A minibinder for an SH3 domain-containing protein from Spirosoma

A cysteine sat in a loop of our target, on a surface otherwise rich in acidic side chains. The target was an SH3 domain-containing protein from Spirosoma, possibly just one domain of it, and the binder was a helical miniprotein of 81 residues. Every structure and every change in binding came from computation, and none from measurement.

The target sequence: MTDINLHDAEITGIEHDEASQELILKATHPSGEKYQIVFLTVEWWELCSFGVQNVLFSIAPFDKHSLTKGIIVDQDIPDQYAKMVSEGDYVFFIIKASIGLEGWVLAAEMRIDPV

The starting binder: NEEEGLTPEERRQFRMEKRNREKEEERERLRQRLFDAIEAGNFEEAREVKAEVIELFGPRVLEIILRQVPRMLEEIRRERQ

In silico complex, binder last:
Amino acid sequence: MTDINLHDAEITGIEHDEASQELILKATHPSGEKYQIVFLTVEWWELCSFGVQNVLFSIAPFDKHSLTKGIIVDQDIPDQYAKMVSEGDYVFFIIKASIGLEGWVLAAEMRIDPV
Amino acid sequence: NEEEGLTPEERRQFRMEKRNREKEEERERLRQRLFDAIEAGNFEEAREVKAEVIELFGPRVLEIILRQVPRMLEEIRRERQ
Repeated sequence: MTDINLHDAEITGIEHDEASQELILKATHPSGEKYQIVFLTVEWWELCSFGVQNVLFSIAPFDKHSLTKGIIVDQDIPDQYAKMVSEGDYVFFIIKASIGLEGWVLAAEMRIDPV
Repeated sequence: NEEEGLTPEERRQFRMEKRNREKEEERERLRQRLFDAIEAGNFEEAREVKAEVIELFGPRVLEIILRQVPRMLEEIRRERQ
């Protein structure tokens, strides 16, 4: 797993492509370079606080090896989704904001694409 | 009992929004501390607040806050005329 630093990225858009099962975050690097954060084989998400300005603090992946009971309780993760992580190839992505958009995404993979 | 009668999904949403509001309040408190330190010429305090903003919210948030300083200083100048 590549440890991509998304800290300080600005999110300007959210798109769900149902045909491809992708959730896409339109992002701008602090340098100004535009890219997309793509969640592949997306199953579910809960997002809030998308506003006029959104600055990421982090997106942290939790797979079957790293999703602990402590995290499940602390983040109030639904049991059904925790089970999908523990029993399958799904990853629970926690989006933490410095400003604006945050929440979580249940998907198989996260990929960073150039625009 | 702000969570009474909420479904599990509604409770998660409520808790996320509450944490976001608390984060916004902390960000605003730090912004005001930084402005006060700059106005007073308190370089040590300003440096400490800048470091705290970077640690809690990151360099981009500090940049956003600092972009507001020229407007703050202009308002002070106008009040002293």

The binder's first helix lay against that cysteine, Cys48, and offered basic side chains to the target's Glu46, Asp76 and Glu102. Its second and third helices met the target's Asp8, Glu10, Ser98 and Ile99. Each mutant was compared with the best design so far, the working design.

We began with two replacements in the binder, Glu9 to Asp and Ile64 to Glu. The predicted outcome was a large decline in binding. Glu9 had sat near the target's like-charged Glu46, and Ile64 had grazed its Gln53, Val55 and Ile99. The mutant could not be placed reliably. Keeping one acid and adding another probably suited this acidic surface poorly, but the two effects could not be separated.

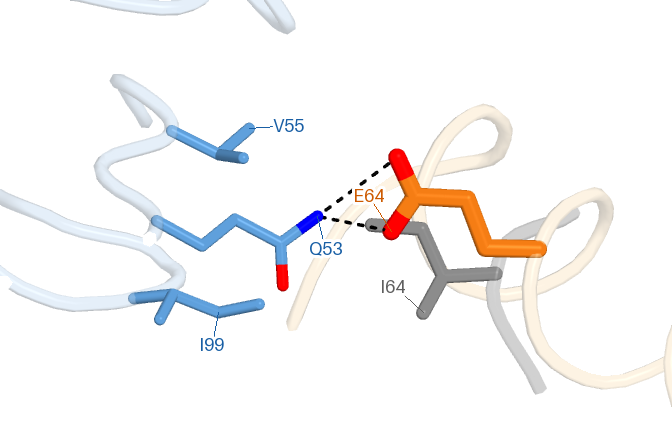
Ile64 to Glu near the target's Gln53, Val55 and Ile99, with the old side chain gray, the new one orange and target residues blue. Each close-up shows one of several predicted models, with close polar atoms joined by dashes; the text counts only contacts that most of the models share.

Arg27 to His and Ile64 to Ser, placed together in the working design, shifted predicted binding very unfavorably. Arg27 had hydrogen-bonded to the backbone of the target's Ser98 and rested against Ile99. Histidine has less reach, and serine little greasy surface. No dependable complex emerged, and either replacement could have been responsible.

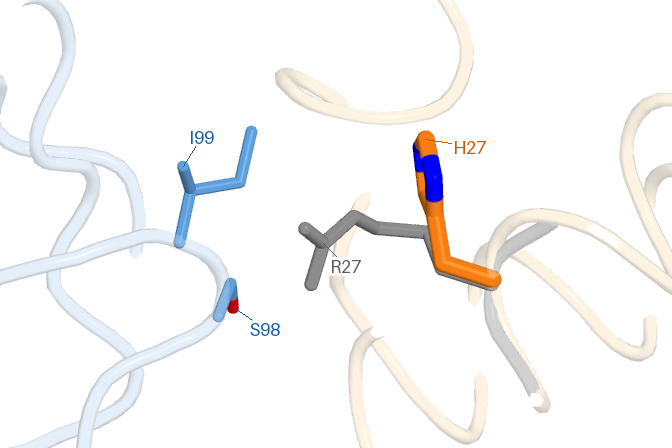
Arg27 to His by the target's Ser98 and Ile99, with the mutant laid onto the earlier design's pose.

The Arg27 to Thr mutant was modelled to engage the target far less strongly than the working design. Its position on the target was uncertain. Here the arginine had been replaced alone, suggesting that its long reach to Ser98 and Ile99 mattered in itself.

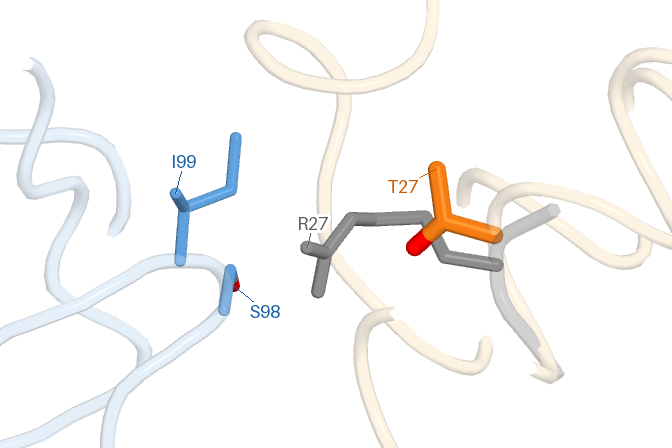
Arg27 to Thr by the target's Ser98 and Ile99, with the mutant superimposed on the earlier design's pose.

In our screen, Ile64 to Thr was predicted to weaken binding, and the binder found no settled position. Threonine branches like isoleucine but is smaller and more polar, so even a light touch on the target's Gln53, Val55 and Ile99 may have been useful.

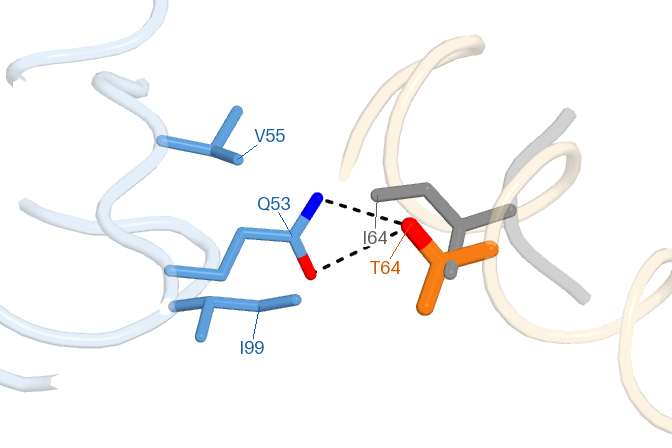
Ile64 to Thr beside the target's Gln53, Val55 and Ile99.

Next, the binder's Glu9 was changed to Gln. The predicted outcome was an improvement. Where glutamate had held a negative charge near the target's Glu46, neutral glutamine merely brushed it. The gain probably came from relieving repulsion, and Gln9 joined the working design.

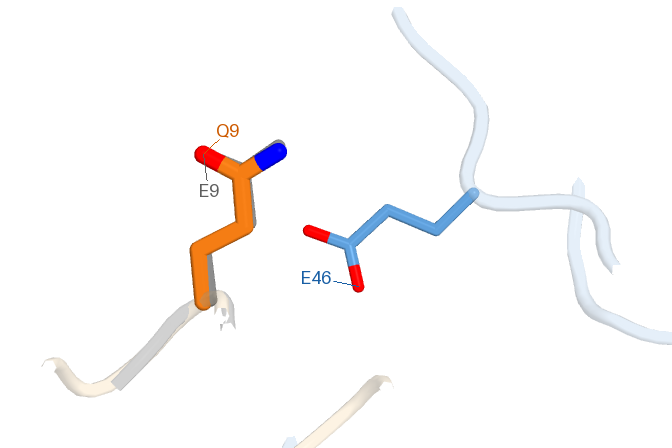
Glu9 to Gln beside the target's Glu46.

Asn20 to Asp, introduced into that design, moved predicted binding sharply downward. Asn20 had made a hydrogen bond to the target's Ser49, whereas the mutant gave no trustworthy arrangement. Aspartate has nearly the same shape, but lacks the amide donor and carries a negative charge, plausibly unwelcome near the target's Glu102.

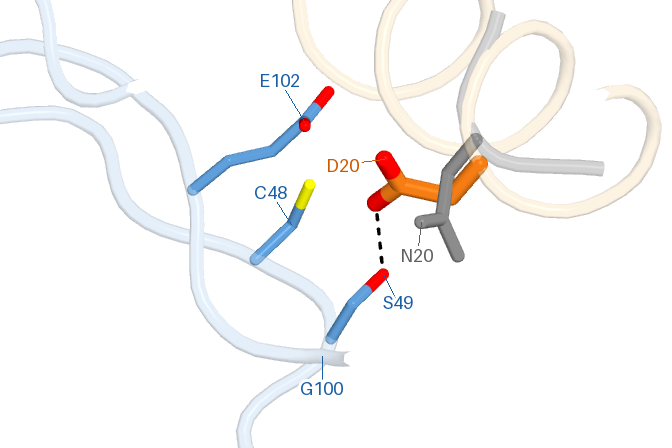
Asn20 to Asp among the target's Cys48, Ser49, Gly100 and Glu102.

The Asn20 to Met mutant was expected to bind less strongly than the working design. Methionine gave up the hydrogen bond to Ser49 and leaned on the target's Gly100 and Glu102. Elsewhere, the binder's Pro59 settled against Asp8, while its Arg15 lost a salt bridge to Asp76. The new packing apparently did not repay the lost polar contacts.

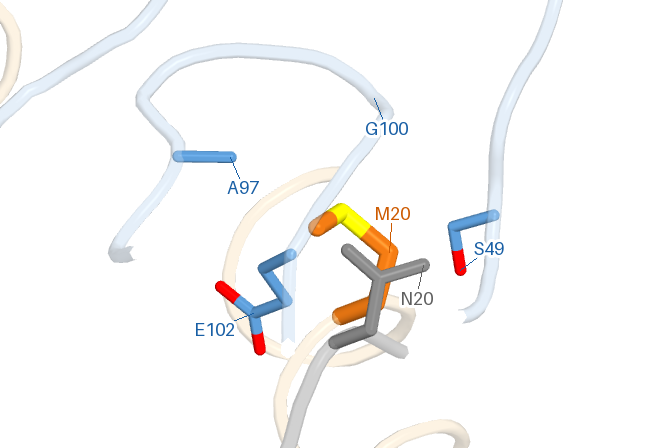
Asn20 to Met among the target's Ser49, Ala97, Gly100 and Glu102.

The computation predicted that Ile64 to Val would greatly weaken binding. In the working design, Ile64 now packed against the target's Gln53; with valine, the binding mode was unresolved. Since valine is also hydrophobic, isoleucine's size or shape seemed to matter, although so modest a contact hardly explained so large a loss.

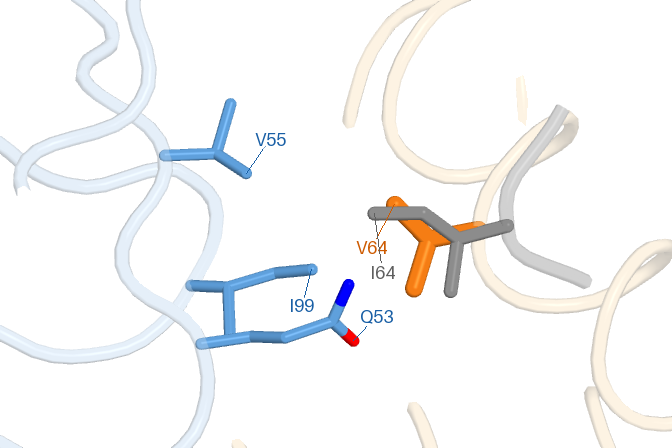
Ile64 to Val beside the target's Gln53, Val55 and Ile99.

Another replacement took the binder's Arg27 to Lys. The predicted result was a steep decline, with no reliable placement. Lysine kept the positive charge, so the contacts with the target's Ser98 backbone and Ile99 probably depended on arginine's extra length and broad guanidinium group.

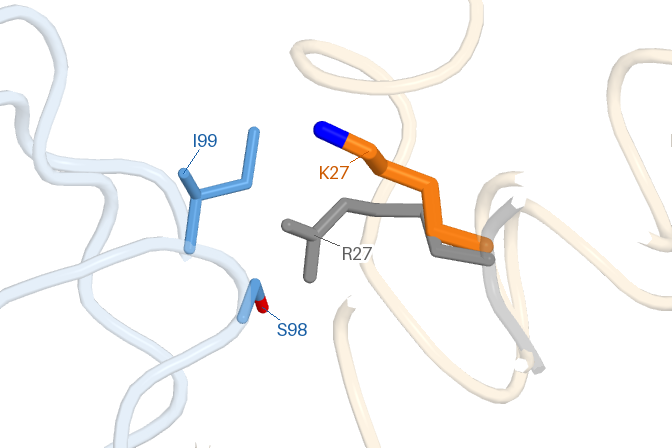
Arg27 to Lys by the target's Ser98 and Ile99.

Gly58 to Ser, placed in the working design, shifted computed binding strongly for the worse. This glycine, in the loop before the binder's third helix, had only skimmed the target's His7 and Asp8. The mutant's docking was uncertain. Perhaps the turn needed a backbone shape that glycine adopts most easily; the contacts alone did not say.

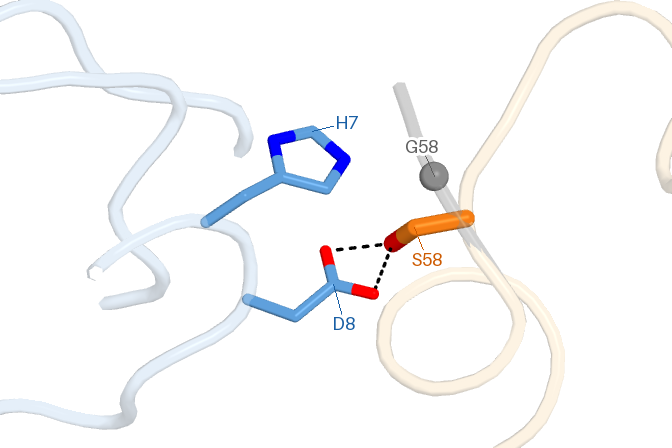
Gly58 to Ser near the target's His7 and Asp8.

The Lys23 to Glu mutant was predicted to hold the target less strongly than the working design did. Lysine had formed a salt bridge with the target's Glu102 and a hydrogen bond to the backbone of Ala97. Glutamate could supply neither. The binder took a different pose, with Glu23 against the target's His7 and close to the like-charged Asp8.

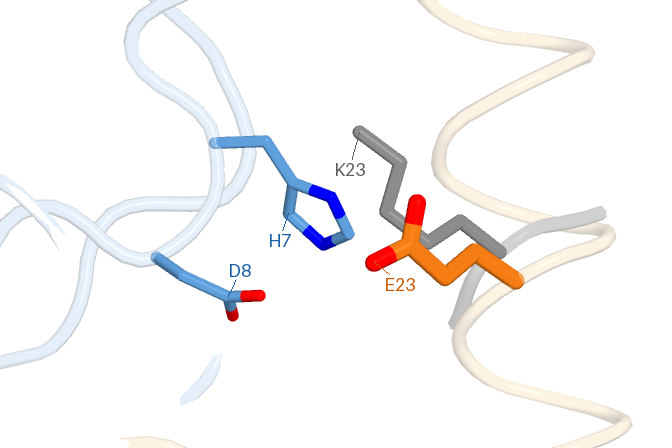
Lys23 to Glu near the target's His7 and Asp8, with the old binder laid onto the new pose.

In our screen, Arg12 to Asn was predicted to weaken binding severely. Arg12 had lain across the target's Glu46, Asp76 and Pro78, forming a salt bridge with Glu46. Short, neutral asparagine presumably lost both packing and attraction, and no convincing complex was found.

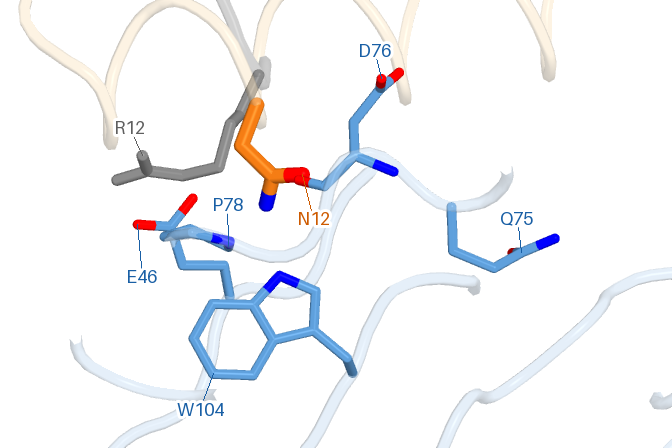
Arg12 to Asn among the target's Glu46, Gln75, Asp76, Pro78 and Trp104.

The binder's Pro59, at the start of the third helix, was then changed to Gly. The modelled outcome for binding was an improvement. Proline had lightly touched the target's His7 and Asp8, while glycine made a backbone hydrogen bond to Asp8. Proline lacks a backbone NH, so restoring that donor was the likely benefit. Gly59 was carried forward.

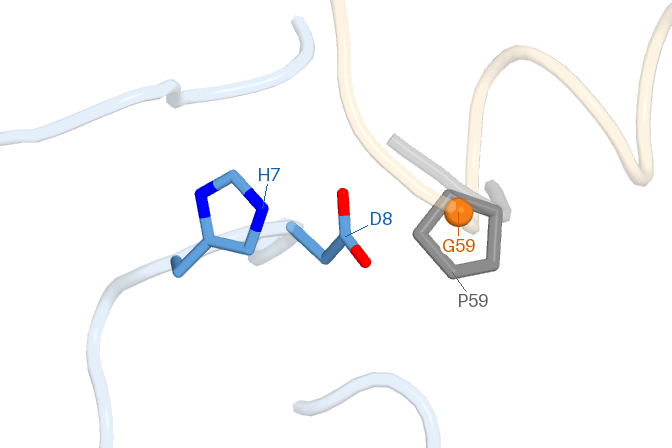
Pro59 to Gly beside the target's His7 and Asp8.

Leu56 to Lys, set into the new working design, left predicted binding about where it was. Both side chains, on the second helix, made only glancing contact with the target's Phe57, so the added charge apparently had little to act on. Leu56 stayed.

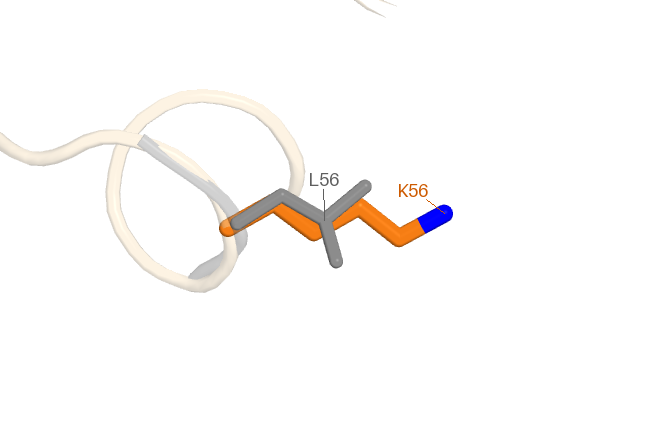
Leu56 to Lys, with no target residue close enough to be drawn.

The mutant combining Met16 to Ile with Leu56 to Phe was computed to bind much less strongly than the working design. Met16 had packed against the target's Glu46 and Cys48. Isoleucine kept Cys48 but traded Glu46 for Glu102, and the binder's Arg12 also stopped packing on Glu46. Phe56 remained peripheral. That cast suspicion on the stiffer, branched Ile16, though it was not tested alone.

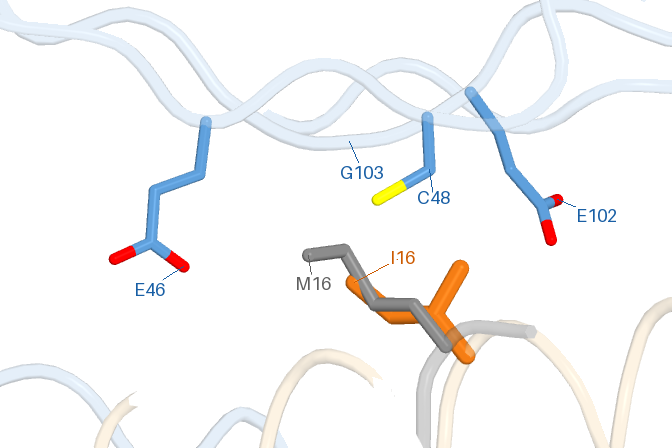
Met16 to Ile among the target's Glu46, Cys48, Glu102 and Gly103.

Asn20 to Ser together with Pro70 to Ala was predicted to strengthen binding. Serine, small and neutral, preserved the hydrogen bond to the target's Ser49. Neither residue at position 70 touched the target steadily, though alanine generally suits a helix better than proline. The unchanged contacts did not explain the gain or assign it to either replacement, and both were kept.

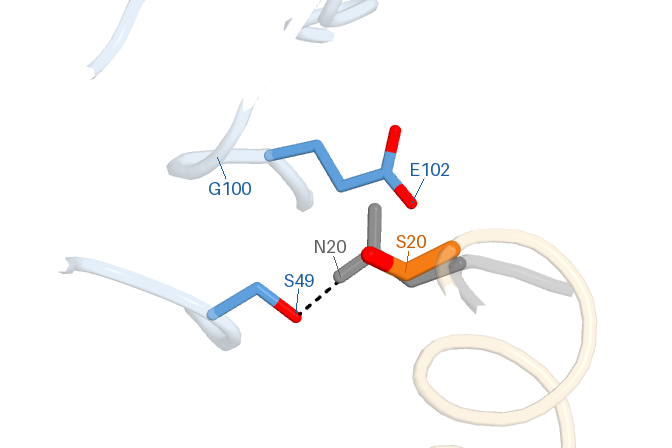
Asn20 to Ser among the target's Ser49, Gly100 and Glu102.

That mutant was the best overall, carrying Gln9, Ser20, Gly59 and Ala70. It was predicted to bind far better than the starting design, with a confidently modelled interface.

The final binder: NEEEGLTPQERRQFRMEKRSREKEEERERLRQRLFDAIEAGNFEEAREVKAEVIELFGGRVLEIILRQVARMLEEIRRERQ

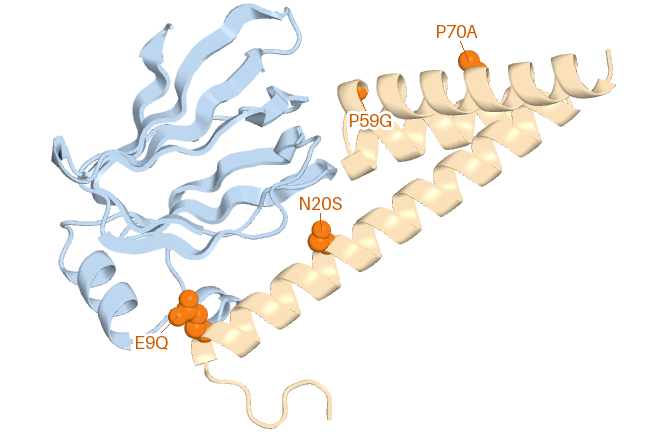
The final complex, with the target pale blue, the binder pale orange and side chains that differ from the start as orange spheres.

What, then, did this target want? The predictions favored long basic side chains on the binder's first helix: Arg12 at the target's Glu46 and Asp76, Lys23 at Glu102, and Arg27 at Ser98 and Ile99, where even lysine fell short. Between them, they favored a neutral hydrogen-bonding residue at position 20 for Ser49 and, less certainly, methionine at 16 against Cys48.

Further along the binder, they favored glycine at 58, a free backbone NH at 59 for the target's Asp8, and isoleucine at 64. Position 56 tolerated lysine. The binder's Arg11, Glu17, Phe57, Arg60 and Val61 also contributed contacts, including salt bridges from Arg11 to Asp76 and Arg60 to Glu10, but were never varied. The predictions argued against shortening Arg12, Arg27 or Ile64, and against acids at binder positions 9, 20 and 23, where the target already had negative charges of its own.